# Designing an antibody Fv against an Rrf2 family regulator

The target is an Rrf2 family transcriptional regulator from unclassified Spirochaetota: MSELVQISEAALLALHSMVMIAQSHGGWVSVREIAEKTSSSENHLAKVMQRLTRAGHVRSVRGPKGGFMLAADPDKISLLDIYEAIEGKVTHTSCPFKRDKCLFNFCIFYGLIGKTTDDLVRHLSSTTLKMMAEK

Starting Fv (chains H: and L:, numbered sequentially; unprefixed residues are the target's): VH: QVQLQQSGAELVRPGTSVKVSCKASGYTFSKQLVQWIKQRPGQGLEWIGVISLDGRLIDYNANFKGKATLTADKSSSIVYMQLSSLTSDDSAVYFCARYDEDSPTGLAYWGQGTTLTVSS VL: DVVMTQTPLSLPVSLGDQASISCSSSQSLTADNGNTFLHWYLQKPGQSPKLLIYKASNRASGVPDRFSGSGSGTYFTLKISRVEAEDLGVYFCSQDIQAPYTFGGGTKLEIK

Co-folded model of the target and the binder:
């Protein structure tokens, strides 16, 4: 069954892992603990966490399969920062066909692809890890 | 208020072992990390290793593997460092330190230090 | 291991002088987003080190604004605009980008 909105497994793991780490209150969370809670492989998760480390959002303790802690204040890390560390900078392309010029003088989607993307980006950019850790 | 209270000074003989404690109080969580740092008289600082308050994460500087053993008592929020096979090179002040709970970079809190003197 | 090199080893000053301490690292301490894992500590005689500057440029709580940190990558500077008697002691830089965490050799700020 297909979904209209698709976020990669790597991006979903990154977002959920960062919230879990923020909930440790300046502590650490093991790769094993995160993999168990997210039902993901430790090897895949370790690769995701290495990308977050390179981006500057987490710091490794005992290497890639050990544990991680936040590298910055959770109120300084947005969900968009985490998403873009995995997927790269979000571009506001409103056309899923990815053409420079539309075939018609109207959009089949009536601009909804652009609006939905803008709404999601706005949420991710305005929501911090601190906000999520306090729930 | 966050506080790290270390055990008192030790005077010991070469070849013996000693155990230094560090009690964490004030806004503590089981996943928080305590670092151990050595300072010989008039010299710089050397990182020994790290332990979580629940004892589940432990890592050592390779220079201290076999010399230092870190353990924790989660119920009391006390971490311990045991130094074995003591020599005069182990004579130093030993600090425990931890990160702030809101900003996990830079060691915001330090114990008062424990002076170890190894002499015959 | 990341090697931290501090200069100078001793910095004699008069009260009211400007002081500058340098720290370099054998590899970059700066992540892709600019986050920098370089910290400064002050150890006064008979005391524990105290966090002064974190992440190269952020003053810790209670640290006067005469202290400033700068730098990125592999080269960092701590500046004191007007040295006061309470500023005397040994300054250490440190990195925590990767274990083993390492410290510079220290810079003793002392009266001429």
């Amino acid at each position: 069954m297909s979904e209209l909105v698709q976020i990669s497994e790597a991006a979903l793991l990154a977002l959920h892992s960062m919230v879990m780490i923020a909930q440790s209150h300046g502590g650490w969370v093991s790769v094993r603990e995160i993999a168990e809670k997210t039902s993901s492989s430790e090897n895949h998760l370790a690769k995701v966490m290495q990308r977050l480390t390179r981006a500057g959002h987490v710091r490794s303790v005992r290497g890639p399969k050990g544990g991680f802690m936040l590298a910055a204040d959770p109120d300084k890390i947005s969900l968009l920062d985490i998403y873009e560390a995995i997927e790269g900078k979000v571009t506001h392309t409103s056309c899923p066909f990815k053409r420079d010029k539309c075939l018609f003088n109207f959009c089949i989607f009536y601009g909804l692809i652009g609006k939905t993307t803008d709404d999601l980006v706005r949420h991710l950019s305005s929501t911090t890890l601190k906000m999520m850790a306090e729930k | 208020q966050v506080q790290l209270q270390q055990s008192g000074a030790e005077l010991v003989r070469p070849g013996t072992s000693v155990k230094v404690s560090c009690k964490a109080s004030g806004y503590t969580f089981s996943k928080q990390l305590v670092q151990w740092i050595k300072q010989r008289p008039g010299q710089g600082l050397e990182w020994i290793g790290v332990i979580s308050l629940d004892g589940r994460l432990i890592d050592y500087n390779a220079n201290f593997k076999g010399k230092a053993t870190l353990t924790a008592d989660k119920s009391s929020s006390i971490v311990y460092m045991q130094l074995s096979s003591l020599t005069s090179d182990d004579s130093a002040v030993y600090f425990c330190a931890r990160y702030d709970e809101d900003s996990p970079t830079g060691l915001a809190y330090w114990g008062q230090g424990t002076t170890l003197t190894v002499s015959s | 291991d990341v090697v931290m090199t501090q200069t100078p080893l001793s910095l004699p000053v008069s009260l009211g002088d400007q002081a500058s301490i340098s720290c370099s690292s054998s590899q970059s301490l700066t992540a892709d987003n600019g986050n920098t894992f370089l910290h400064w500590y002050l150890q006064k005689p008979g005391q524990s080190p105290k966090l002064l500057i974190y992440k190269a440029s952020n003053r810790a709580s209670g640290v006067p604004d005469r202290f400033s940190g700068s730098g990125s990558g592999t080269y960092f500077t701590l500046k004191i605009s007007r040295v006061e008697a309470e500023d005397l002691g040994v300054y250490f830089c440190s990195q925590d980008i990767q274990a083993p965490y390492t410290f510079g050799g220290g810079t003793k700020l002392e009266i001429k």

All structures and binding effects here are computed, and only experiments could confirm them.

## H:L57E and L:F37S

In the starting design, our first template, H:Leu57 rests against Trp28, Val61 and Arg62, and L:Phe37 against Ala71. Is a candidate with H:L57E and L:F37S predicted to bind more strongly or more weakly?

Neither: it is about on par, so the template stays. H:Glu57 keeps Trp28 and reaches Lys65, while L:Ser37 makes no lasting contact. Neither original side chain seems indispensable here.

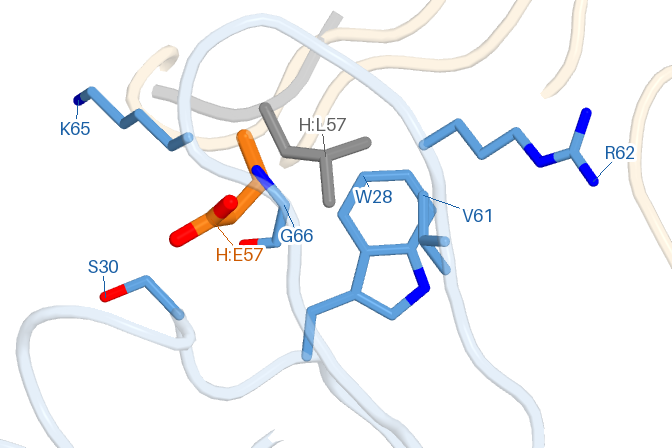
H:L57E near Trp28, Val61, Arg62 and Lys65, with the old side chain gray, the new one orange and target residues blue. The close-ups each come from a single predicted structure, whose polar contacts are dashed; the text goes by what most predictions agree on, which may be fewer bonds.

## H:E101P

H:Glu101 leans on His25 and forms a backbone hydrogen bond with Gly26. Does H:E101P reduce predicted affinity?

No, it seems to increase, and this candidate becomes the template. Proline gives up His25 but keeps the Gly26 bond, and H:Pro104 now meets Gly26 too. The ring may hold the loop in a suitable shape.

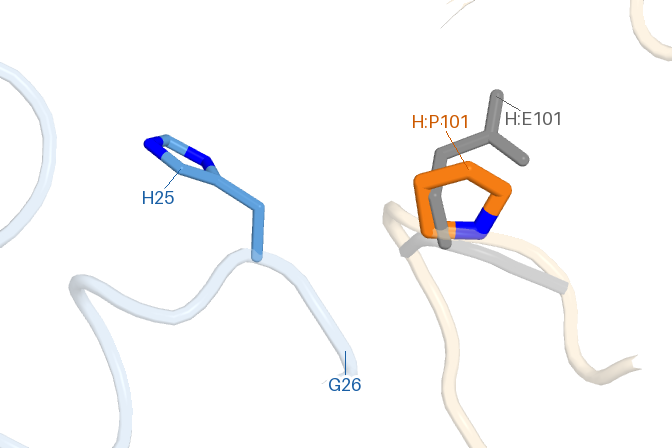
H:E101P beside His25 and Gly26.

## H:L33P and L:A60Y

H:Leu33 contacts Trp28, Val61 and Met69; L:Ala60 has no stable contact. How do H:L33P and L:A60Y alter modelled recognition?

It is essentially unchanged, and neither is kept. H:Pro33 retains Trp28 and Met69, and L:Tyr60 finds no partner. H:Pro101 loses its Gly26 bond, perhaps offset by H:Pro104 settling against Ala71 and Ala72.

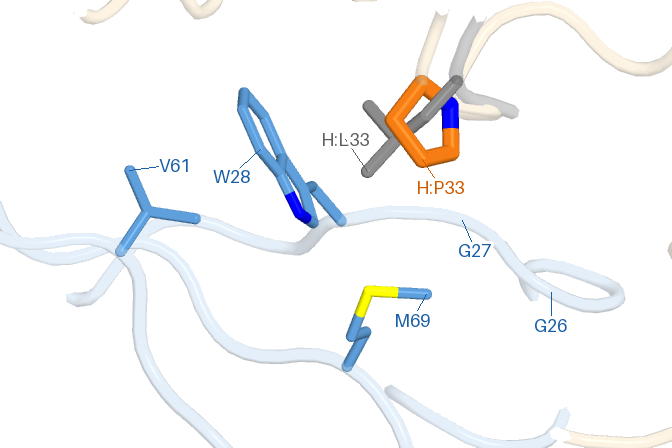
H:L33P with Trp28, Val61 and Met69.

## H:R56E and L:A60Y

H:Arg56 only grazes Trp28, and L:Ala60 does not engage the target. Do H:R56E and L:A60Y make a stronger or weaker predicted binder?

Neither, so the template stands. H:Glu56 brushes Trp28 and Lys65, and L:Tyr60 remains uninvolved. Such marginal contact may explain why reversing a charge matters little.

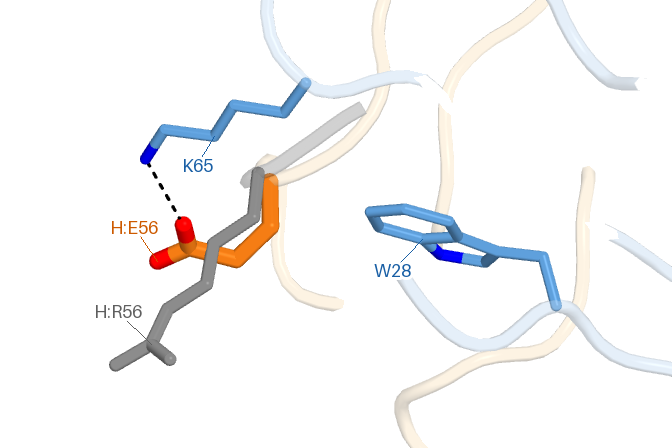
H:R56E near Trp28 and Lys65.

## H:R56E and L:D32G

H:Arg56 skims Trp28, while L:Asp32 holds Arg54 through packing, a salt bridge and a backbone hydrogen bond. Do H:R56E and L:D32G lower computed affinity?

No, it appears to rise, and both enter the template. H:Glu56 stays peripheral, and L:Gly32 keeps only the backbone bond. Elsewhere, H:Ser103 bonds to Asp73, H:Pro104 bonds to Arg59 and H:Thr105 meets Ala71. These gains may outweigh the lost salt bridge, though neither mutation is tested alone.

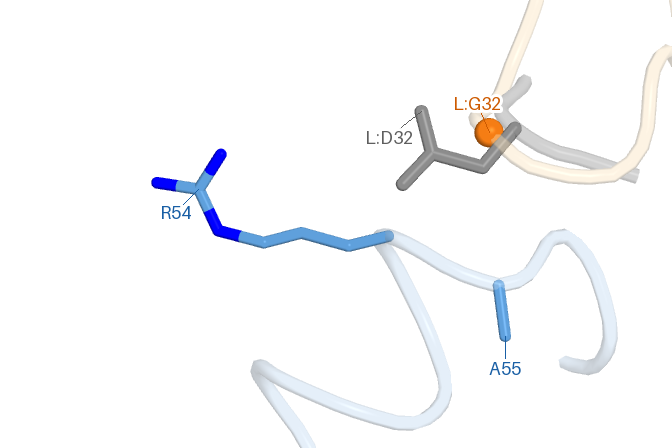
L:D32G beside Arg54 and Ala55.

## L:G32E and L:Y101L

L:Gly32 has just its backbone bond to Arg54, and L:Tyr101 has no persistent contact. What do L:G32E and L:Y101L do to predicted recognition?

It improves, and both are carried forward. L:Glu32 keeps the bond and lies against Arg54, while L:Asn33 regains a backbone bond with Ala55 and contact with Gly56. An acid plausibly suits the positive arginine, but L:Leu101, though it makes no steady contact, could contribute indirectly.

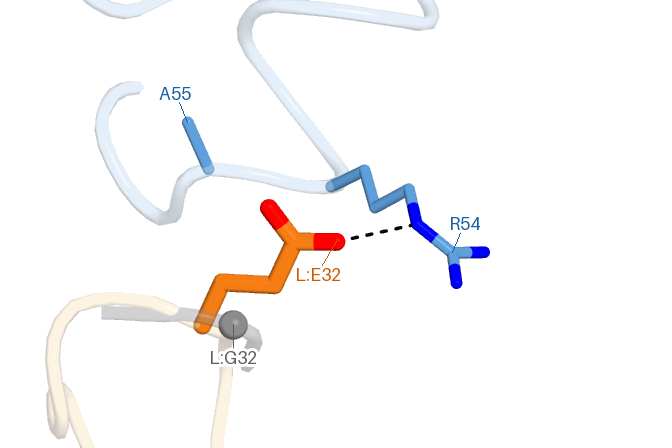
L:G32E beside Arg54 and Ala55.

## H:L33P and L:A60Y on the updated template

H:Leu33 now touches Trp28 and Met69, and L:Ala60 still lacks a partner. Is the H:L33P and L:A60Y candidate expected to bind more strongly or more weakly this time?

More weakly, so it is dropped. L:Tyr60 again makes no contact, but H:Pro33 now holds only Trp28. Contacts with Val61, Arg62 and Gly26 also disappear elsewhere. Proline's tolerability may depend on whether it still reaches Met69.

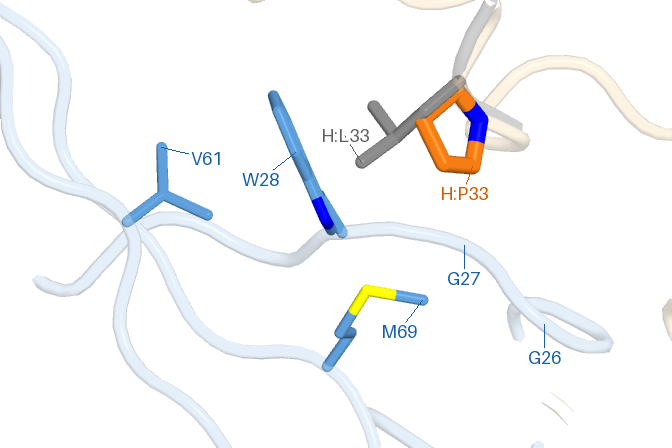
H:L33P with Gly26, Trp28, Val61 and Met69.

## L:N35S

L:Asn35 hydrogen-bonds to the backbones of Gly56 and Ala71. Does L:N35S weaken predicted binding?

No, it seems steady, and the template is retained. The shorter serine loses both bonds and merely brushes Gly56. Those bonds may be worth little more than the bonds to water they replace.

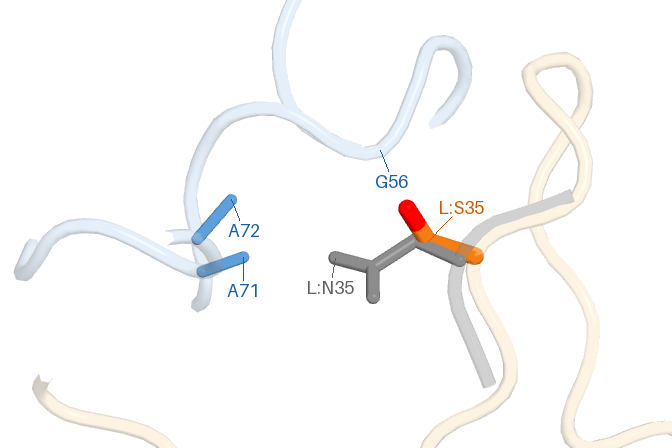
L:N35S near Gly56 and Ala71.

## H:S52T and L:E32L

H:Ser52 sits against Trp28, and L:Glu32 lies along Arg54, sharing a backbone bond. How do H:S52T and L:E32L affect computed recognition?

It worsens, and both are discarded. The new residues preserve those contacts, so the cause is unclear. Threonine's extra methyl may fit poorly, or greasy leucine may suit Arg54 less than glutamate or glycine does.

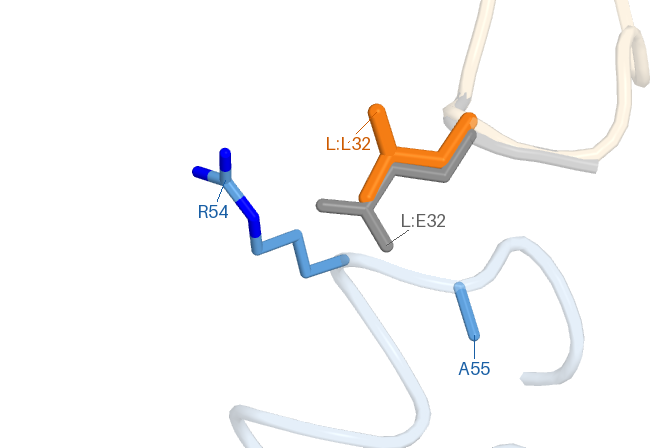
L:E32L beside Arg54 and Ala55.

## H:T105D and L:F37E

H:Thr105 touches Ala71, and L:Phe37 covers Arg59 and Ala71. Is binding modelled as stronger or weaker with H:T105D and L:F37E?

About the same, so neither is adopted. L:Glu37 forms a salt bridge with Arg59, but H:Tyr99 loses its bond to that arginine. Like charges also approach: H:Asp105 near Asp73, and L:Lys55 near Arg59. Gains and costs probably cancel.

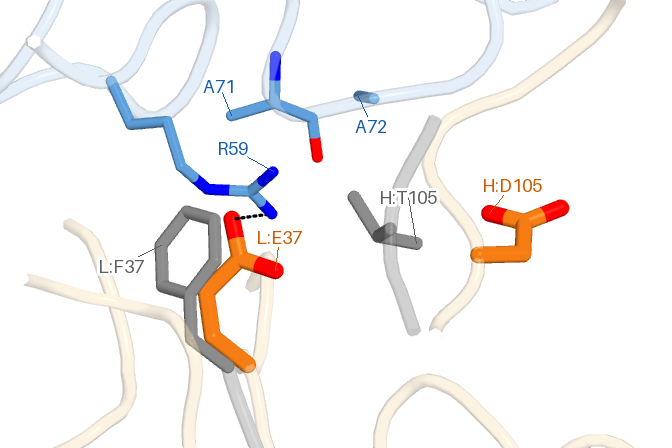
L:F37E and H:T105D near Arg59, Ala71 and Ala72.

## H:L57M and H:P101Y

H:Leu57 spans Trp28 and Val61, and H:Pro101 bonds to the Gly26 backbone. Do H:L57M and H:P101Y reduce expected affinity?

Yes, it seems to fall, and the template stays. H:Tyr101 keeps the Gly26 bond, while H:Met57 holds only Trp28. Val61 was also lost with H:Glu57 without evident cost, so giving up proline's rigidity may matter, although the pair cannot separate the effects.

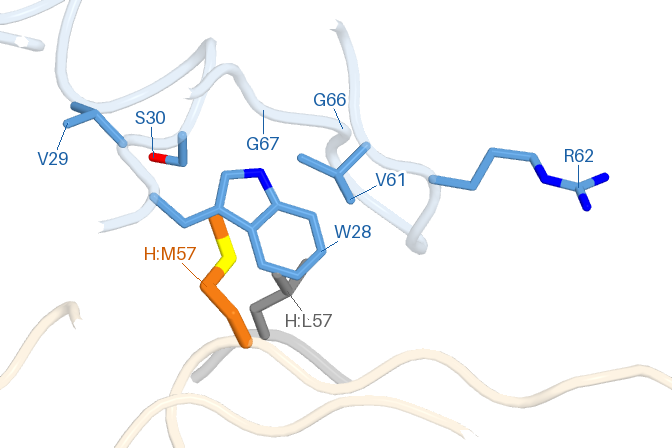
H:L57M with Trp28, Val61 and Arg62.

## H:L57K and H:D59N

H:Leu57 contacts Trp28 and Val61, and H:Asp59 rests against Arg62. How do H:L57K and H:D59N change predicted recognition?

It worsens greatly, and both are rejected. H:Lys57 keeps only Trp28, and H:Asn59 trades Arg62 for a bond to the Val61 backbone. Adding a positive charge while removing a negative one probably suits the surroundings of Arg62 and Lys65 poorly.

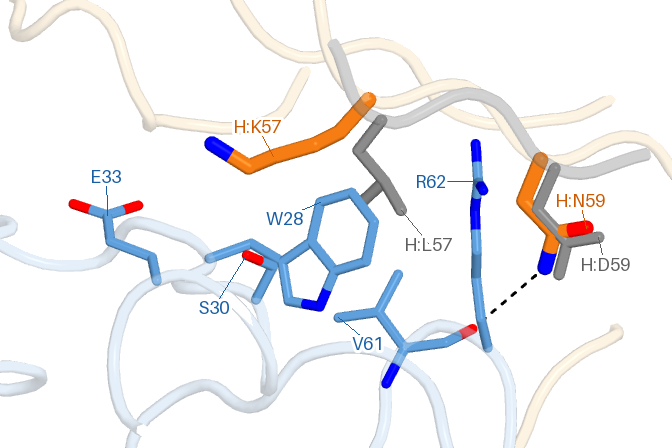
H:L57K and H:D59N near Trp28, Val61 and Arg62.

## H:Y99I and L:N33Q

H:Tyr99 bonds to Arg59 and lies against both it and Met69. L:Asn33 nestles against Ala55 and Gly56, bonding twice to the Ala55 backbone. Do H:Y99I and L:N33Q give a stronger or weaker predicted binder?

Weaker, so the template holds. H:Ile99 touches only Gly26, and L:Gln33 meets Ala55 without bonding. The backbone bonds of H:Pro101 and L:Glu32 vanish too. Isoleucine lacks tyrosine's reach and hydroxyl, and glutamine may be too long; either could be responsible.

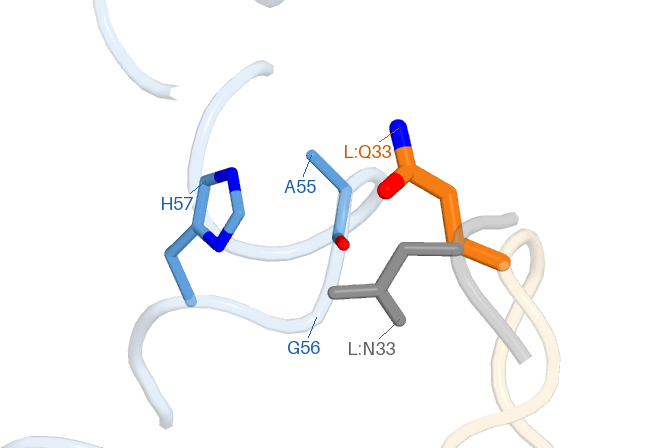
L:N33Q beside Ala55, Gly56 and His57.

## H:F29M and H:K31R

H:Phe29 leans on His25, and H:Lys31 lies against Trp28, sharing a backbone bond. Do H:F29M and H:K31R lower modelled affinity?

No, it appears steady, and neither is kept. H:Met29 preserves the His25 contact. H:Arg31 adds another bond to the Trp28 backbone and a salt bridge with Glu33, whose benefit may be offset by shedding water.

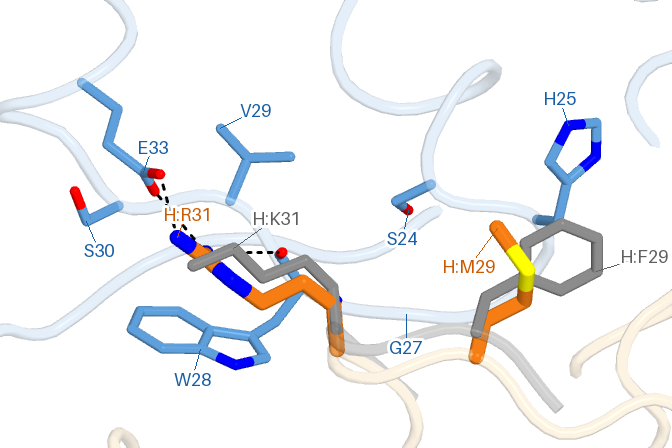
H:K31R and H:F29M near His25, Trp28 and Glu33.

## What this target wants

The best design carries H:R56E, H:E101P, L:D32E and L:Y101L. It is predicted to bind far better than the start, with moderate confidence in its modelled interface.

Final sequence: VH: QVQLQQSGAELVRPGTSVKVSCKASGYTFSKQLVQWIKQRPGQGLEWIGVISLDGELIDYNANFKGKATLTADKSSSIVYMQLSSLTSDDSAVYFCARYDPDSPTGLAYWGQGTTLTVSS VL: DVVMTQTPLSLPVSLGDQASISCSSSQSLTAENGNTFLHWYLQKPGQSPKLLIYKASNRASGVPDRFSGSGSGTYFTLKISRVEAEDLGVYFCSQDIQAPLTFGGGTKLEIK

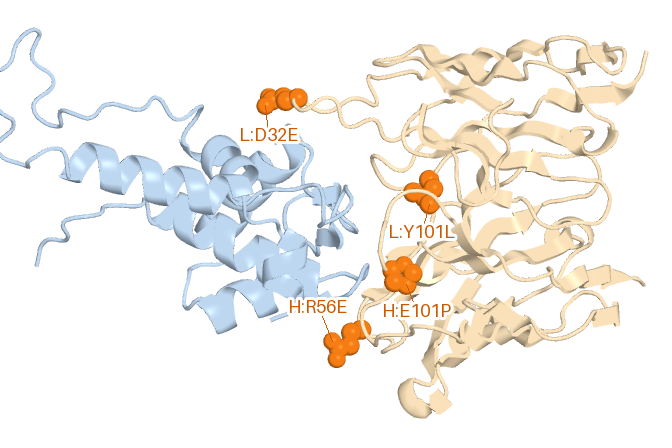
The final complex, with the target pale blue, the binder pale orange and the changed side chains as orange spheres.

The predictions favor leucines at H:33 and H:57 and a small serine at H:52 around Trp28, with an acidic H:Asp59 beside Arg62. They favor a rigid H:Pro101 at Gly26, the clearest single gain, and H:Tyr99 reaching Met69 and Arg59, which L:Asp96 also holds by a salt bridge. At Arg54 and Ala55, they favor L:Glu32 and the short amide of L:Asn33, both anchored by backbone bonds. H:29, H:31, L:35 and L:37 appear more forgiving.

Above all, the predictions discourage making H:57 and H:59 more positive together. They also caution against proline at H:33, replacing H:Tyr99 and L:Asn33, and assuming that an extra salt bridge means tighter binding. Most of these preferences come from paired mutations, so each position's share remains uncertain.